# Shaping a minibinder against the chaperone NapD

The starting design is a helical minibinder of 94 residues that lays its first helix across the β-strands of NapD, a chaperone from Alphaproteobacteria.

Target sequence: MNSSVHIASLVVQCRPEKLGQVQTAIAAEPGTEIHAADPAGKLVVVVETATEGAITDLSFRLGHTDGVLSCNLVYHAVDDGEAAPFQGSSA

Starting design: SKSKKELLKELSEEVFAMALTLRALLKRGKKIKAKSIAAKPFTEDPKELLKILNFFLKVLEKAIKAGEPNVKEIKEMYEKVKKRKELVEELAKN

Predicted starting complex, target first:
Amino acid sequence: MNSSVHIASLVVQCRPEKLGQVQTAIAAEPGTEIHAADPAGKLVVVVETATEGAITDLSFRLGHTDGVLSCNLVYHAVDDGEAAPFQGSSA
Amino acid sequence: SKSKKELLKELSEEVFAMALTLRALLKRGKKIKAKSIAAKPFTEDPKELLKILNFFLKVLEKAIKAGEPNVKEIKEMYEKVKKRKELVEELAKN
Repeated sequence: MNSSVHIASLVVQCRPEKLGQVQTAIAAEPGTEIHAADPAGKLVVVVETATEGAITDLSFRLGHTDGVLSCNLVYHAVDDGEAAPFQGSSA
Repeated sequence: SKSKKELLKELSEEVFAMALTLRALLKRGKKIKAKSIAAKPFTEDPKELLKILNFFLKVLEKAIKAGEPNVKEIKEMYEKVKKRKELVEELAKN
């Protein structure tokens, strides 16, 4: 697991009165950053993981967190930053 | 059945989330500045949303021209944003 990184953005909707509890639950997950939270209970979370499976597991956990109404994976990208695996290979 | 206002709300959430994903990719790729994507979140005004979508398309075009890594992902996002712009234009007509 050297330099390959999975990047995902999740939109989380929670009950507004549970916003603090949900933020705490997200902060306990490694590799997450909360980029927006509004008083209506919307959160946008960016996560960086070593595997695609970790994104799926996180989305499932957040969707089953008390106070969370939905957790949707909006976008998933892979940054393969291994040392120059190809330098414009000559054909 | 959802009102046009509710549809615009859902579209703005999706556009904002996609913009943050692009921002993270551009920060890692370092070919163009990601700051310029920081848009007003969660607008329900179709004219404001169109301004955001048009700006988003311009940033995506710059990223493609600059040779950002993950160009396949960026091109796919471009097509999604373009379709969302068309939908907002239809909703704005009444």

Along helix 1, binder residues Phe16, Ala17, Leu20, Ala24 and Leu25 cover a largely nonpolar surface that includes NapD Ile7, Val44, Val46 and Val74. Salt bridges from binder Glu13 and Arg28 flank this patch, while a loop and helix 3 add further contacts.

All structures and effects on binding here are computed predictions, not measurements. Each trial alters the working design, meaning the best one so far.

## Trial 1: Met18Ile

Binder Met18, in helix 1, has no steady contact with NapD. Isoleucine is predicted to be deleterious. The variant has no reliable pose, and the contacts do not explain the loss.

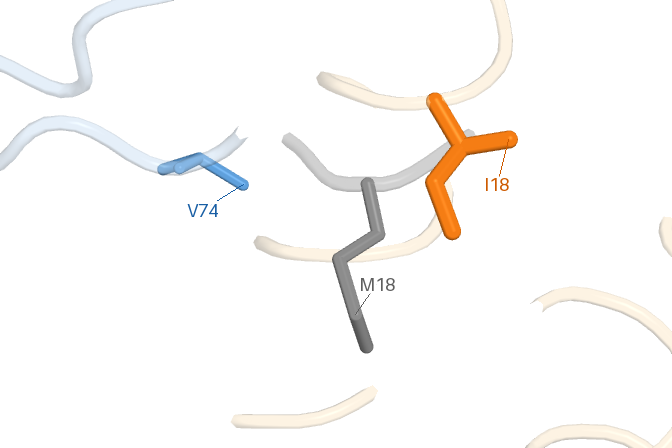
Met18Ile near NapD Val74, with the old side chain gray, the new one orange and the target's residues blue. The close-ups each come from a single predicted structure, whose polar contacts are dashed; the description keeps to bonds found in a majority of the models.

## Trial 2: Thr21Ser

Binder Thr21, in helix 1, hydrogen-bonds to NapD Ser9 and rests against its Tyr75. The serine variant comes out behind in the prediction and cannot be placed confidently. Serine keeps the hydroxyl but lacks the methyl group, suggesting that nonpolar packing matters here.

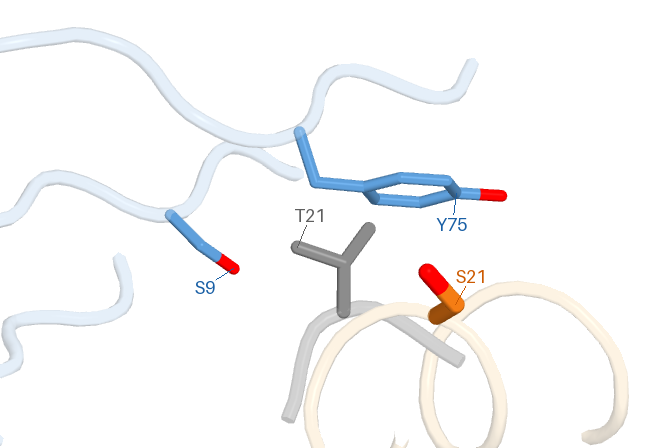
Thr21Ser with NapD Ser9 and Tyr75.

## Trial 3: Leu20His

Binder Leu20 lies against NapD His35, Val44 and Val46. With histidine, the design is less likely to bind, by the model. Its pose is uncertain, but a rigid, polar ring may suit the valines poorly.

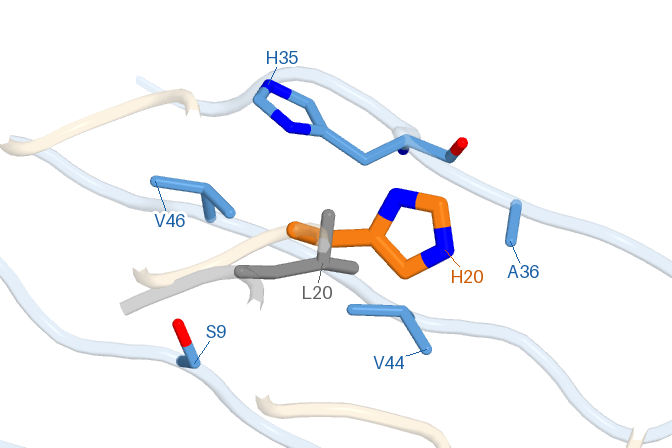
Leu20His among NapD His35, Val44 and Val46.

## Trial 4: Leu25Val

Farther along helix 1, binder Leu25 touches NapD Ile7. Valine is inferior by the score and yields no dependable pose. The shorter side chain may not reach as well, and β-branching is generally less favorable in helices.

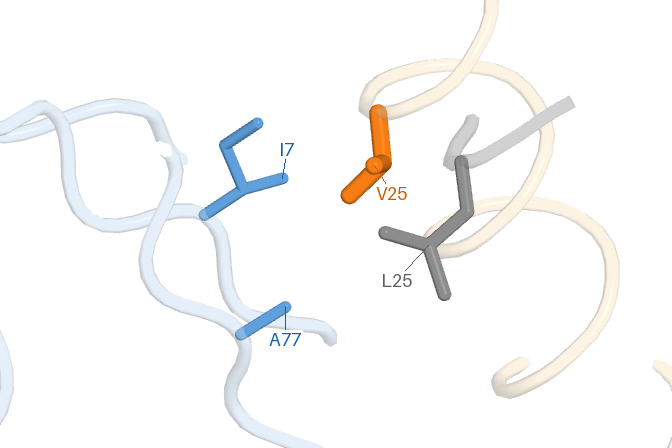
Leu25Val with NapD Ile7 and Ala77.

## Trial 5: Phe16Ala/Ala24Gly

Binder Phe16 covers NapD Ala36 and Val44, while binder Ala24 meets NapD Ile7. The pair is predicted to be deleterious, leaving the complex poorly defined. Lost packing or a more flexible helix could be responsible, but neither substitution is tested alone.

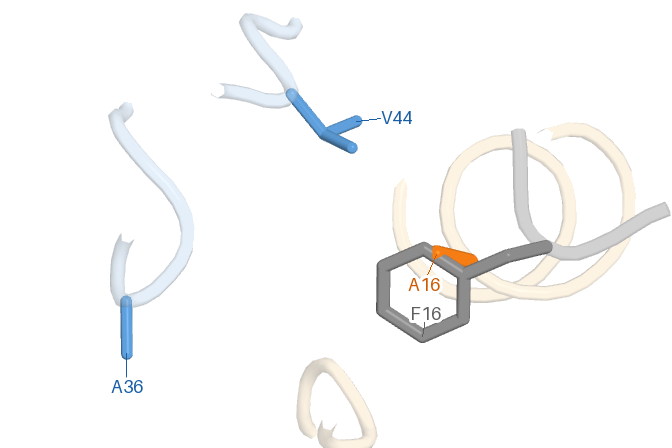
Phe16Ala beside NapD Ala36 and Val44.

## Trial 6: Glu13Lys

Binder Glu13 forms a salt bridge with NapD Lys42. Reversing the charge makes binding less likely, by the model. No trustworthy pose emerges; presumably an attraction has become a repulsion.

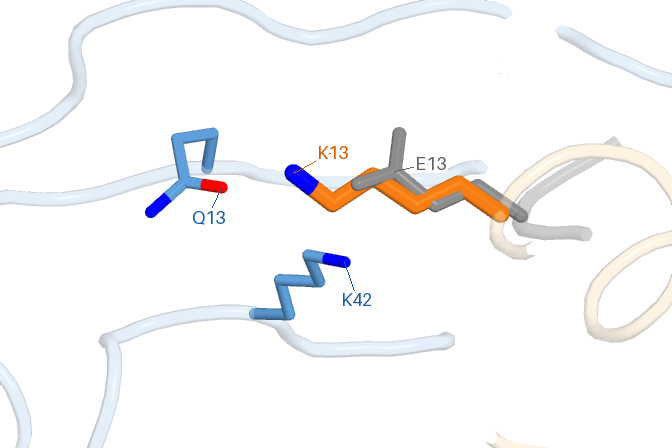
Glu13Lys laid onto the earlier design's pose, with NapD Gln13 and Lys42.

## Trial 7: Asn70Asp

Asn70, in a binder loop, only grazes NapD Val78 and Asp79. Aspartate comes out behind in the prediction. Although the placement is unreliable, repulsion from NapD Asp79 is a plausible cause.

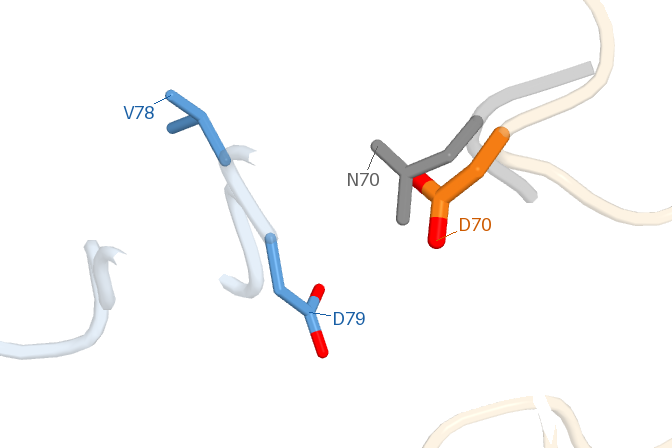
Asn70Asp laid onto the earlier design's pose, with NapD Val78 and Asp79.

## Trial 8: Thr21Met/Arg23His

Binder Thr21 engages NapD Ser9 and Tyr75, whereas binder Arg23 just brushes NapD His35. This variant is inferior by the score and lacks a convincing pose. Methionine may be too long for its site, though the histidine could also contribute.

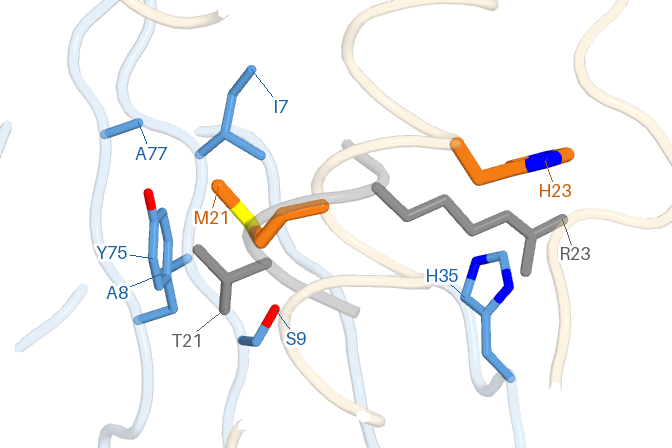
Thr21Met/Arg23His with NapD Ile7, Ser9, His35 and Tyr75.

## Trial 9: Arg23Glu

Binder Arg23, with its marginal contact to NapD His35, now changes alone. Glutamate is predicted to be beneficial and enters the working design. It makes no persistent contact with the target, so the contacts leave the gain unexplained.

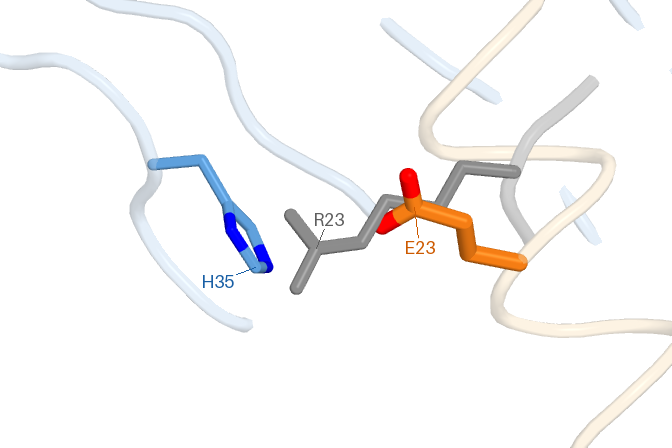
Arg23Glu near NapD His35.

## Trial 10: Glu14Gln

Binder Glu14, in helix 1, leans on NapD Val74. Glutamine comes out ahead in the prediction and is kept.

The same contact persists, and a neutral amide may be easier than a charge to place beside valine. Elsewhere, binder Phe16 reaches NapD His35, and binder Met77 gains a backbone hydrogen bond with NapD Tyr75. Binder Lys9 no longer sits near the like charge of NapD Lys42, although binder Glu13 and Leu20 lose touch with NapD Val11 and Val44, respectively.

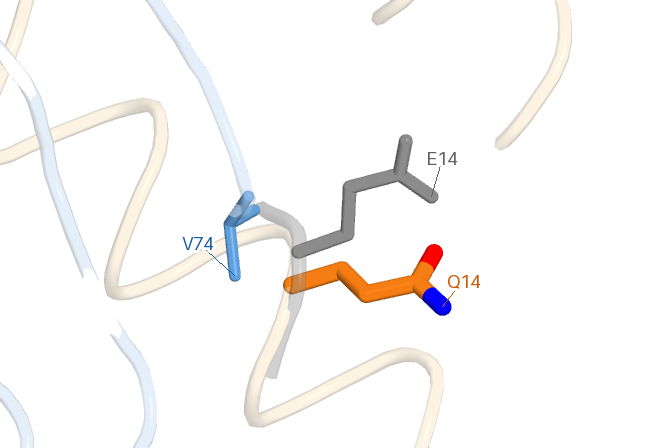
Glu14Gln beside NapD Val74.

## Trial 11: Phe55Gly

Binder Phe55, in helix 2, has no lasting contact with NapD. The glycine variant is superior by the score and becomes the working design. Glycine has no such contact either, so the interface offers no explanation.

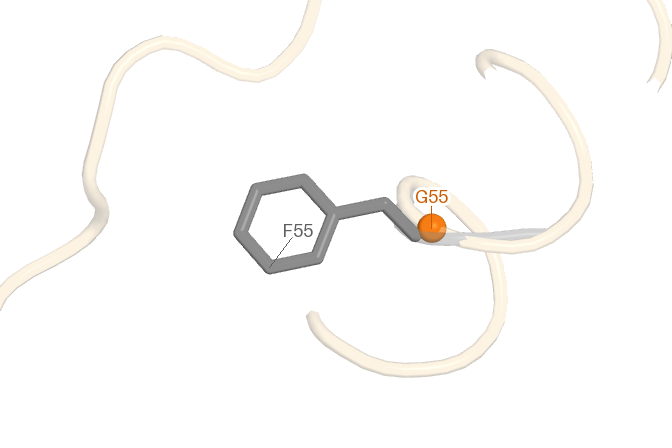
Phe55Gly, with no target residue close enough to draw.

## Trial 12: Ala17Val/Lys80Trp

Binder Ala17 sits against NapD Val74 and makes a backbone hydrogen bond to its Ser9; binder Lys80, in helix 3, touches NapD Tyr75. The variant is far less likely to bind, by the model, and has no credible pose. Added bulk may crowd the interface, but the two effects cannot be separated.

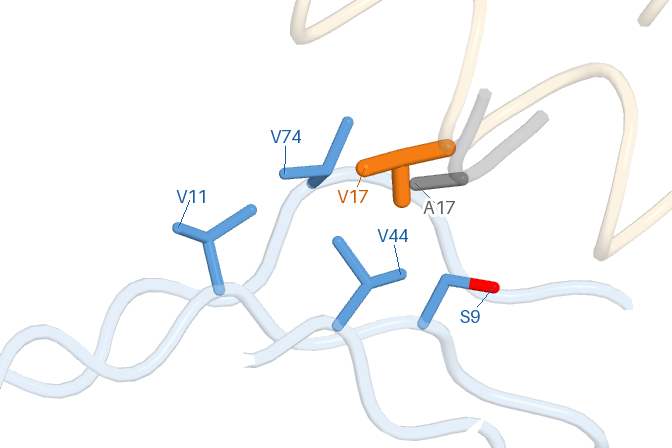
Ala17Val among NapD Ser9, Val11, Val44 and Val74.

## Trial 13: Lys80Tyr

Binder Lys80, lying against NapD Tyr75, is now replaced alone. Tyrosine is predicted to be about neutral, and lysine stays. The ring keeps the same contact. This tolerance hints that Ala17Val caused the preceding loss, although tryptophan is larger than tyrosine.

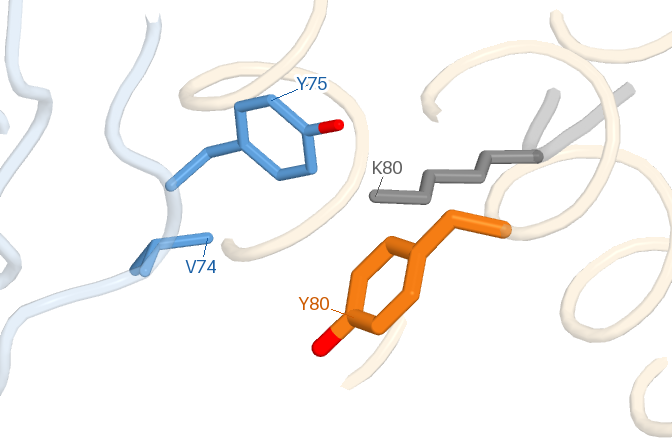
Lys80Tyr with NapD Val74 and Tyr75.

## Trial 14: Phe16Tyr/Thr21Val

Binder Phe16 now covers NapD His35, Ala36 and Val44. Binder Thr21 touches NapD Ile7 and Tyr75 and hydrogen-bonds to its Ser9. The pair comes out ahead in the prediction, and both substitutions are carried forward.

Tyrosine keeps the ring's contacts and adds a hydrogen bond to the backbone of NapD His35. Valine gives up threonine's hydrogen bond but fits against NapD Ile7, Ala8, Ser9 and Tyr75. Either could account for the gain. Taken with the serine result, this suggests that binder position 21 needs a compact, branched shape more than a hydroxyl.

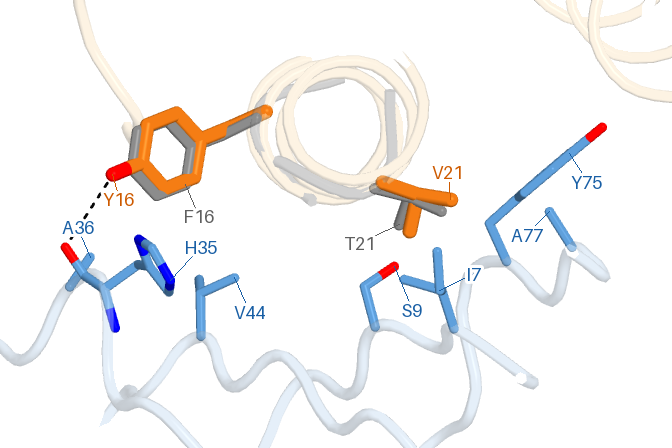
Phe16Tyr/Thr21Val with NapD Ile7, Ser9, His35, Val44 and Tyr75.

## Trial 15: Leu20Ala

In the working design, Leu20 contacts NapD His35 and Val46. Alanine makes binding more likely, by the model, and is retained.

It touches only NapD His35. Binder Glu13 regains NapD Val11, binder Glu23 meets NapD His35, and binder Lys27 forms a salt bridge with NapD Glu33. Meanwhile, binder Tyr16 loses its hydrogen bond and its packing on NapD Ala36 and Val44. A small side chain may let the helix settle differently, as the bulky histidine presumably could not.

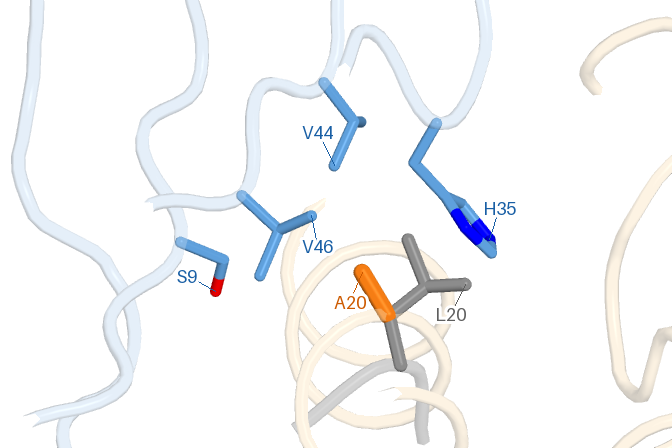
Leu20Ala with NapD Ser9, His35, Val44 and Val46.

## Trial 16: Arg28Tyr

Binder Arg28 rests on NapD Val5 and forms salt bridges with its Glu48 and Asp79. Tyrosine is inferior by the score, so arginine stays. The ring touches the same residues and hydrogen-bonds to NapD Glu48, while binder Ala24 regains NapD Ile7. These contacts apparently cannot replace the charge pairing.

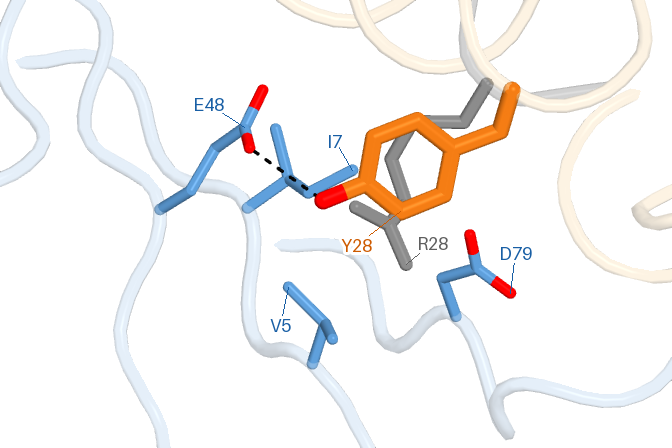
Arg28Tyr with NapD Val5, Ile7, Glu48 and Asp79.

## Trial 17: Phe42Lys

From a binder loop, Phe42 spreads over NapD Ala36, Ala37, Asp38, Lys42 and Val44. Lysine is predicted to be deleterious and is not kept.

It forms a salt bridge with NapD Asp38, and binder Glu73 gains NapD Val78. However, the ring's packing disappears, as do the contacts that binder Glu13, Glu23 and Lys27 gained with Leu20Ala. The new ion pair seems a poor exchange for broad aromatic coverage.

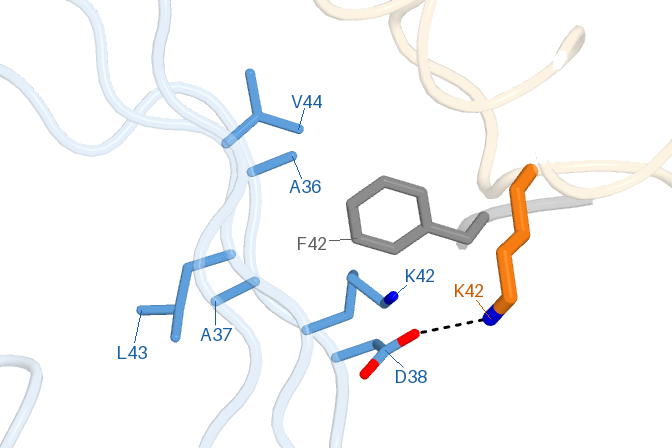
Phe42Lys with NapD Ala36, Ala37, Asp38, Lys42 and Val44.

## The resulting design

The best design is that of trial 15, carrying Glu14Gln/Phe16Tyr/Leu20Ala/Thr21Val/Arg23Glu/Phe55Gly. It comes out far ahead of the start in the prediction, with a confidently modelled interface.

Final sequence: SKSKKELLKELSEQVYAMAAVLEALLKRGKKIKAKSIAAKPFTEDPKELLKILNGFLKVLEKAIKAGEPNVKEIKEMYEKVKKRKELVEELAKN

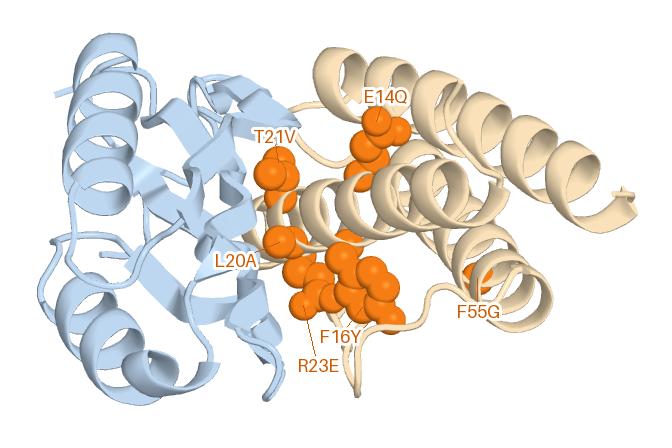
The final complex, with NapD pale blue, the binder pale orange and side chains that differ from the start as orange spheres.

## What NapD wants from a binder

The predictions favor a helix with compact, nonpolar side chains facing the strands: binder Ala17 against NapD Val74, Ala20 against NapD His35, and Val21 against NapD Ile7 and Tyr75. Around these they favor larger hydrophobic groups, namely binder Leu25 and the loop's Phe42. Binder Met18, which ends up against NapD Tyr75, is preferred to isoleucine, while position 80 accepts lysine or tyrosine.

At the edges, the predictions favor complementary charges: an acid at binder position 13 for NapD Lys42, arginine at 28 for NapD Glu48 and Asp79, and possibly lysine at 27 for NapD Glu33. Neutral glutamine is preferred to glutamate at 14.

They argue against breaking the salt bridges at binder positions 13 and 28, placing an acid at 70, using histidine at 20 or serine at 21, and trading the ring at 42 for lysine. Extra bulk at 17 is probably also best avoided, though that evidence comes only from a paired substitution.